Fitting a minibinder to thioredoxin

How does a helix grip a protein surface made largely of loops? This site on bacterial thioredoxin mixes hydrophobic side chains with charged groups and exposed backbone. A binder has to cover the greasy parts while compensating any polar group it pulls away from water.

Target sequence: MSAININKNNFENEVLNSDKTVLLDFWASWCAPCRRVVPIVEEIADERRDIKVGKINVDEEPELANKFSIMSIPTLVVMKNGKIVQQVSGARPKNAILEML

Starting binder, 84 residues: SREELLEHQKWAIYFHFRMAALRLIRLLRENRGNPRDQRRIRRRMRRVIRRYRRRLRRLVPGSGASMRDFDEAEKEALDAADAQ

Predicted starting complex, target first:
């Protein structure tokens, strides 16, 4: 299962109403460290069927970035039952991301 | 490390600049029929660019590579604004 592109139209259904843990990656194409994180979250999406993985492009979804109070990118957010349980900024290796889940 | 902290601060500056620029581009789009507002918003865009360029320059004095990335982001923001 690949990571889902999240936008304002599917955010409620895919993220808030999910019965799975949701890992969100806030990114942009001009952000070099973001490009290192994207393949990592795609790997997690392929390996962890119990996790939903979403990517949010902040250029396309500035209002979603504002809703999460994003202050820099990349930023990773873990949500459970529609609530933020962890939010960290900066690129990090796969096992550090897995520990957040 | 000092390098990781500077890198994080650089990307935070780029992020905040980008969000401010996108907000102003939206305002230009919403005010296409109002030349006075268009001029005001474009002046604000130039001030935002100057502010963030100055912050970046103070963070990494003499770094040509860092300024190149900002020059590209500035051009993209101005081109998008001109399209409105």
């Amino acid at each position: 299962m690949s990571a889902i592109n999240i936008n304002k139209n599917n955010f409620e259904n895919e993220v808030l109403n999910s019965d799975k843990t949701v890992l969100l990656d806030f990114w942009a194409s001009w952000c070099a460290p973001c490009r290192r994180v994207v393949p990592i979250v795609e790997e997690i999406a392929d390996e962890r069927r119990d996790i939903k993985v979403g990517k949010i492009n902040v250029d396309e979804e500035p209002e979603l970035a504002n809703k999460f109070s994003i202050m820099s990118i990349p930023t990773l957010v873990v949500m459970k039952n529609g609530k933020i349980v962890q939010q960290v900024s900066g690129a990090r290796p796969k096992n550090a991301i897995l520990e957040m889940l | 490390s000092r390098e990781e902290l500077l890198e994080h601060q650089k990307w935070a500056i780029y992020f905040h600049f980008r969000m401010a620029a996108l907000r102003l581009i939206r305002l230009l789009r919403e005010n296409r029929g109002n030349p006075r507002d268009q001029r005001r918003i474009r002046r604000r865009m130039r001030r935002v660019i100057r502010r963030y360029r100055r912050r970046l320059r103070r963070l990494v004095p003499g770094s040509g590579a860092s300024m190149r990335d900002f020059d590209e982001a500035e051009k993209e923001a101005l081109d998008a604004a001109d399209a409105q």

None of these binders has been made or tested, so every structure and binding effect here is a prediction. Each variant is compared with the parent, meaning the best design so far, and mutations always refer to the binder.

1. Q: H16, on binder helix 1, rests against target M71 and hydrogen-bonds to its backbone. Does the H16->F variant retain less affinity than the parent? A: Yes, it is predicted to retain far less. No reliable binding arrangement emerges, perhaps because a wholly nonpolar ring sits poorly beside exposed backbone.

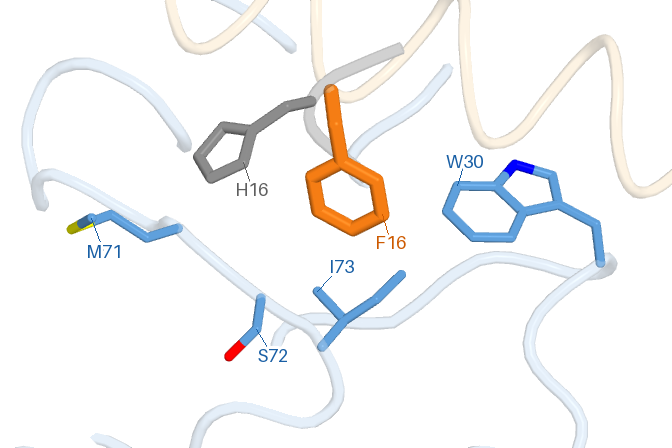
H16->F near target W30, M71, S72 and I73, with the old side chain gray, the new one orange and target residues blue. These views use one predicted model apiece and draw its polar contacts as dashes; a bond that most other predictions lack is treated as absent in the text.

2. Q: A12, on helix 1, only grazes target M71 and S72. How would A12->G change the binder's engagement? A: Predicted engagement is about the same, and the parent stays. G12 makes a backbone hydrogen bond to target S72, and the lost methyl group seems to contribute little.

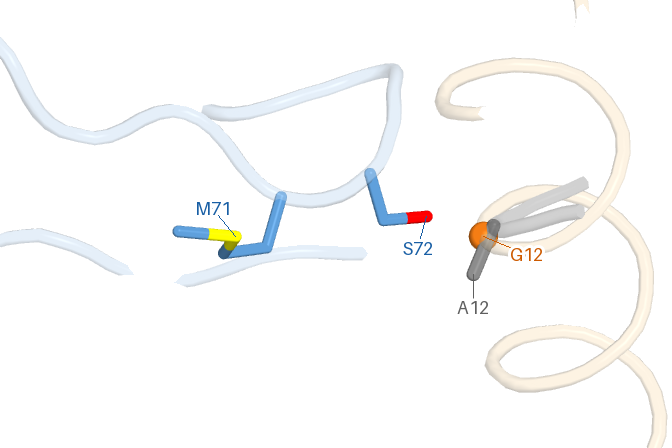
A12->G beside target M71 and S72.

3. Q: R18, on helix 1, lies against target W30 and D59 and forms a salt bridge with the latter. Would R18->I make the binder better? A: Probably not; it looks far worse. The variant cannot be placed with confidence. Isoleucine lacks both the reach and the charge that likely let arginine serve an aromatic and an acidic neighbor at once.

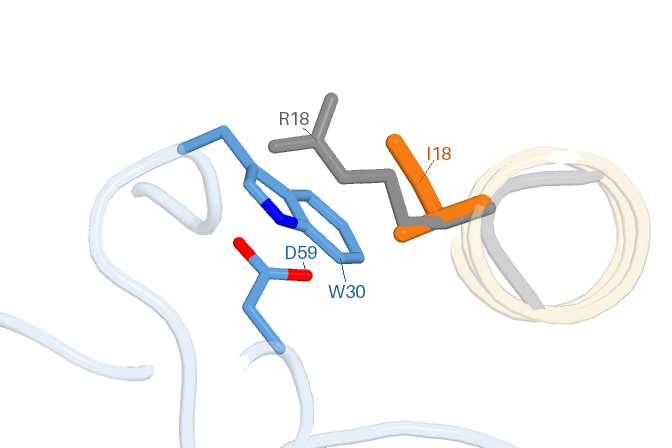
R18->I laid onto the parent's pose, with target W30 and D59.

4. Q: Y14, on helix 1, leans on target W30. Would Y14->L be a gain or a loss for binding? A: A large predicted loss, with no dependable model of the complex. Leucine is hydrophobic, but it probably cannot replace the broad ring that tyrosine offers the tryptophan.

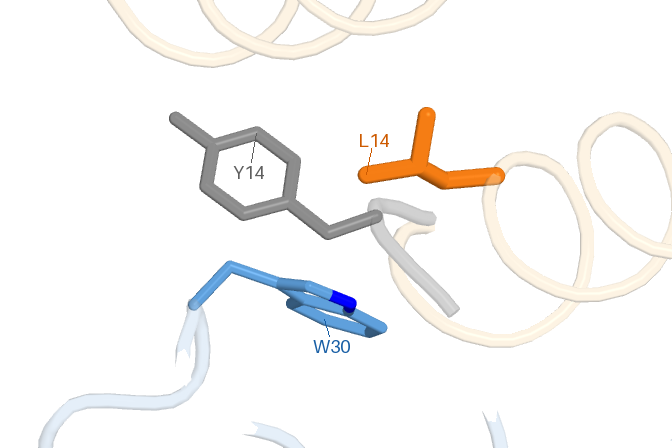
Y14->L beside target W30.

5. Q: R26, farther along helix 1, has no lasting contact with the target. Does the R26->H variant retain less affinity than the parent? A: No, its predicted affinity is about the same, so R26 stays. Histidine finds no steady partner either, suggesting that this position lies outside the working interface.

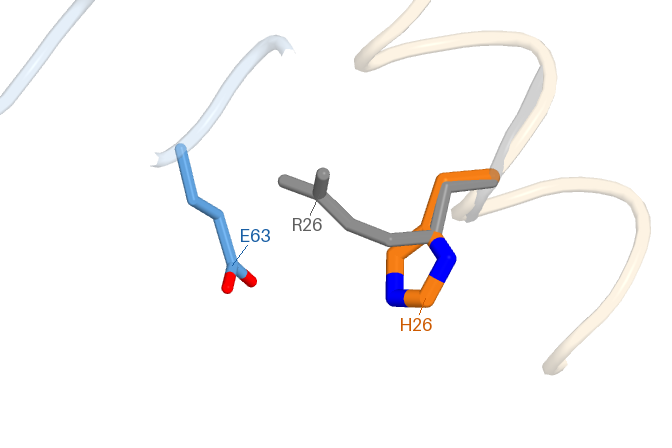
R26->H with target E63.

6. Q: W11, on helix 1, spans target W30, C31, A32 and P33. How would W11->F change engagement? A: It greatly weakens modelled engagement, leaving no trustworthy bound structure. The smaller, rigid ring may be unable to follow the contour of this stretch of the target.

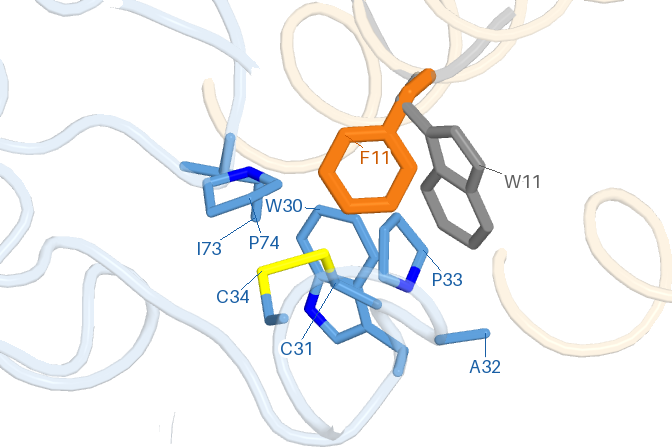
W11->F laid onto the parent's pose, near target W30, C31, A32 and P33.

7. Q: F15, on helix 1, nestles among target V58, I70, M71, S72 and I73. Would F15->M make the binder better? A: Probably not; it looks much worse, and its placement becomes uncertain. A slim, flexible chain likely fills this mostly hydrophobic patch less well than a flat ring.

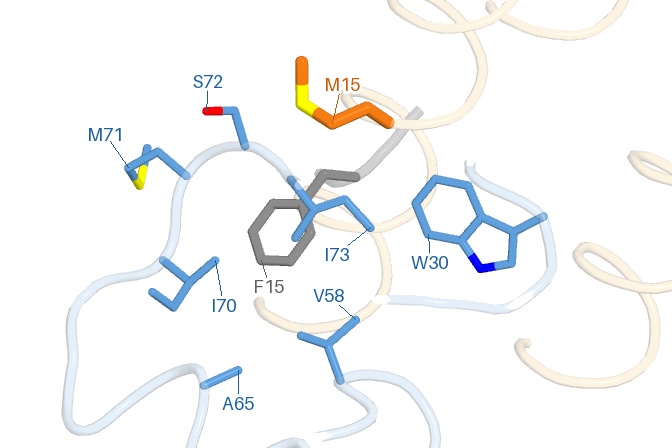
F15->M among target V58, I70, M71, S72 and I73.

8. Q: M19, on helix 1, touches target V58 and P62. Would M19->R be a gain or a loss for binding? A: A large computed loss. No convincing complex forms, plausibly because arginine brings a charge against nonpolar side chains that cannot compensate it.

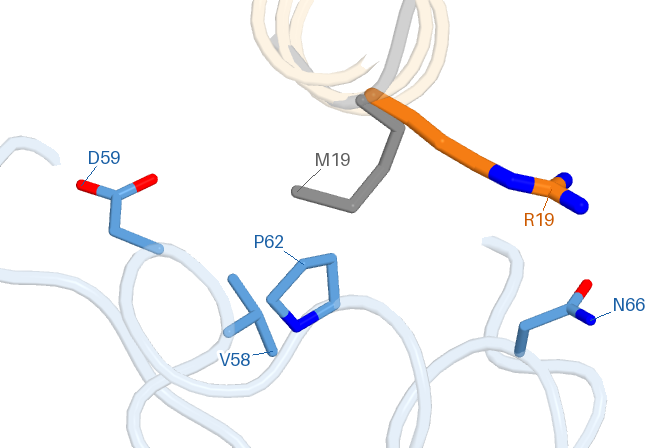
M19->R laid onto the parent's pose, with target V58, D59, P62 and N66.

9. Q: A73, on binder helix 3, makes no consistent contact with the target. Does the A73->M variant retain less affinity than the parent? A: No, it is predicted to hold more, and it becomes the new parent. Binder M73 reaches target W30. The longer side chain probably covers more of that tryptophan, bringing another helix into the interface.

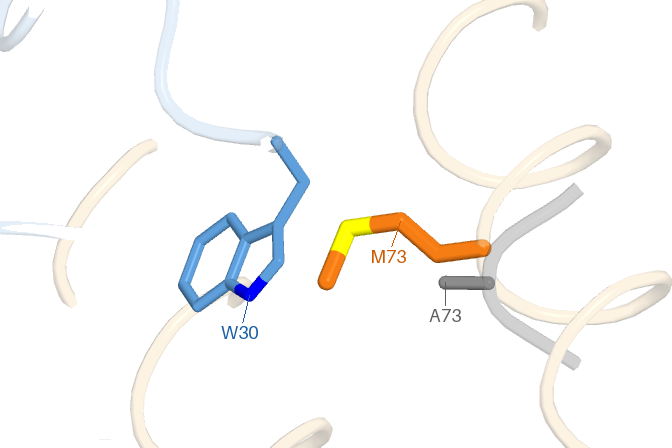
A73->M beside target W30.

10. Q: Binder H16 still contacts target M71 and hydrogen-bonds to its backbone. How would H16->R change engagement? A: It strengthens predicted engagement and is carried forward with M73. R16 only brushes target M71, so the contacts do not explain the gain. The hydrogen bond appears dispensable in this parent, and the contrast with phenylalanine may reflect a preference for a polar side chain.

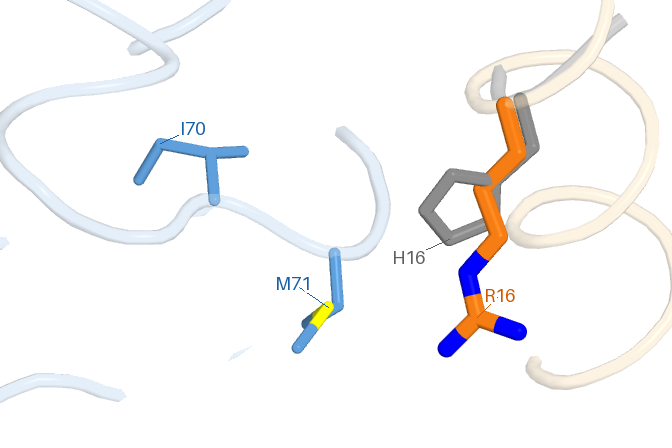
H16->R beside target I70 and M71.

11. Q: In this parent, binder A12 sits against target S72 and makes a backbone hydrogen bond to it. Would A12->I make the binder better? A: Probably not; it looks far worse. I12 still touches S72, and binder F15 gains contact with target W30, but the hydrogen bond disappears. Given that glycine is tolerated, the branched side chain may be holding the two chains apart.

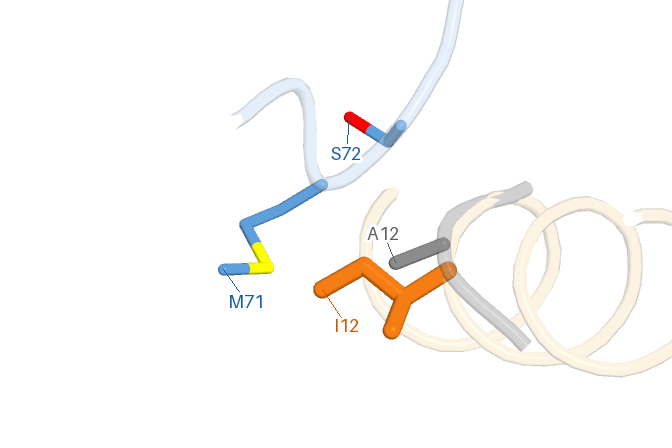
A12->I beside target M71 and S72.

12. Q: Binder F15 occupies the patch formed by target V58 and I70 through I73. Would F15->R be a gain or a loss for binding? A: A large predicted loss, with no credible docked arrangement. Burying a charged group among valine, isoleucine and methionine is probably too costly.

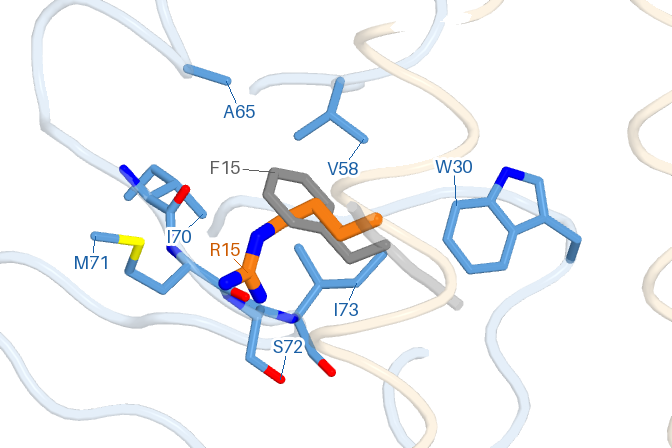
F15->R laid onto the parent's pose, among target V58, I70, M71, S72 and I73.

13. Q: Binder W11 covers target W30 through P33, while D69, on helix 3, has no steady target partner. Does the W11->M + D69->Q variant retain less affinity than the parent? A: No, it is predicted to hold more, and both mutations join the parent. M11 touches target C31 and P33, and Q69 hydrogen-bonds to the backbone of target W30. Binder E7 gains contact with target P33 and a salt bridge to R36, while binder Y14 regains contact with W30. Flexible methionine may let the helix settle as glutamine adds an anchor, but neither mutation can be credited alone.

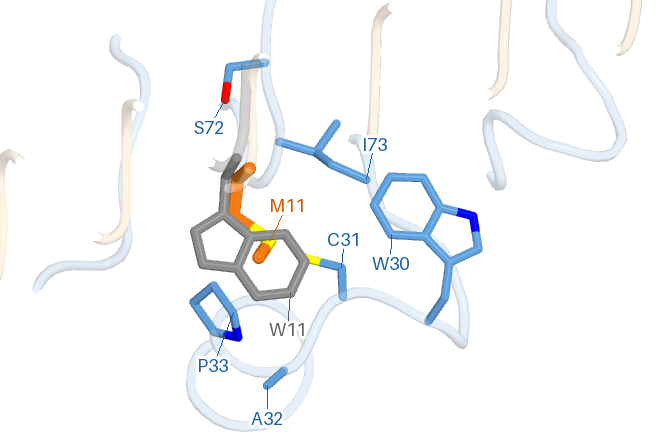
W11->M near target W30, C31, A32 and P33.

14. Q: Binder F15 keeps its contacts with target V58 and I70 through I73. How would F15->I change engagement? A: It sharply weakens modelled engagement, and the binder has no well-defined position. Together with the methionine result, this suggests that hydrophobicity is insufficient here without the ring's size and shape.

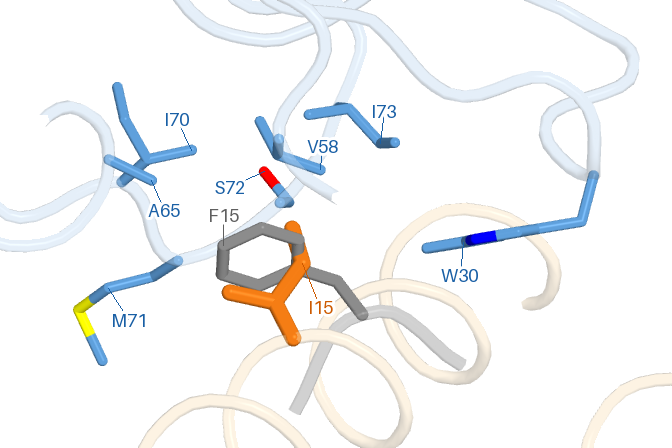
F15->I among target V58, I70, M71, S72 and I73.

15. Q: Binder M11 lies against target C31 and P33. Would M11->L make the binder better? A: Probably not; it looks far worse. L11 keeps only P33. The salt bridge from binder E7 to target R36 disappears, as do the backbone hydrogen bonds from binder H8 and A12 to target S72. Leucine's shorter, forked shape may disturb how the neighboring helical turns sit.

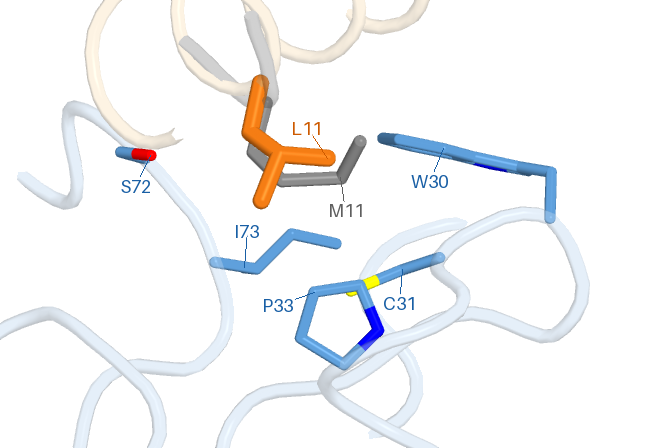
M11->L near target W30, C31, P33 and S72.

16. Q: Binder Y14 rests on target W30. Would Y14->K be a gain or a loss for binding? A: A large predicted loss. K14 has no stable target contact, and the binder shifts. Its H8 and M11 now meet target W30, and its M19 meets target A65. However, binder E7 loses target P33 and R36, and H8 loses its backbone hydrogen bond to target S72. As with leucine, removing the ring seems to take away a support that orients the helix.

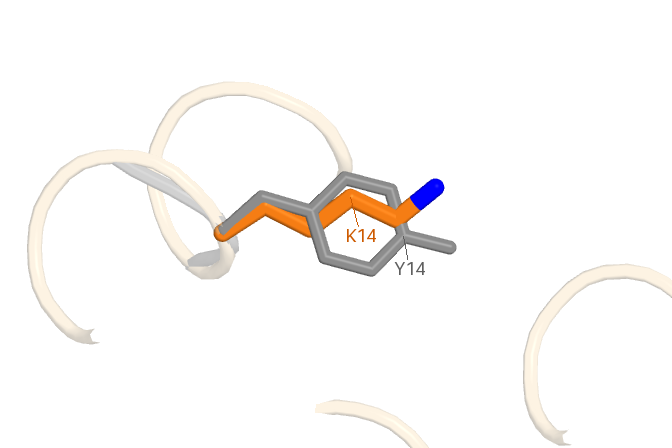
Y14->K, with the parent laid onto the variant's pose.

The best design overall carries W11->M + H16->R + D69->Q + A73->M. It is predicted to bind far better than the starting design, and its interface is modelled with confidence.

Final sequence: SREELLEHQKMAIYFRFRMAALRLIRLLRENRGNPRDQRRIRRRMRRVIRRYRRRLRRLVPGSGASMRQFDEMEKEALDAADAQ

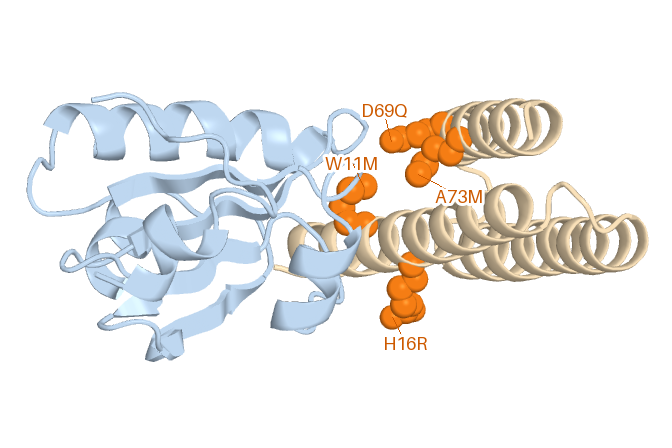
The final complex, with the target pale blue, the binder pale orange and side chains that differ from the start as orange spheres.

So what does this target want? The predictions favor an interface carried by binder helix 1. At its center, phenylalanine at position 15 fits against target V58 and I70 through I73. Around it, they favor an aromatic ring at 14 against target W30, arginine at 18 to pair with target D59, and a nonpolar side chain at 19 against target V58 and P62. Position 12 does best when small, leaving room for a backbone hydrogen bond to target S72, and position 16 favors a polar residue, with arginine the best of those tried.

Position 11 appears sensitive to shape. Tryptophan serves, and methionine does better when accompanied by glutamine at 69. That glutamine and methionine at 73 let helix 3 engage target W30 through both hydrogen bonding and packing.

The predictions argue against charge at binder positions 15 and 19, branched bulk at 12, phenylalanine at 16, and losing either the ring at 14 or the salt bridge at 18. They also warn against treating hydrophobic residues as interchangeable: phenylalanine or leucine at 11, and methionine or isoleucine at 15, keep the greasy character yet are expected to bind far less well.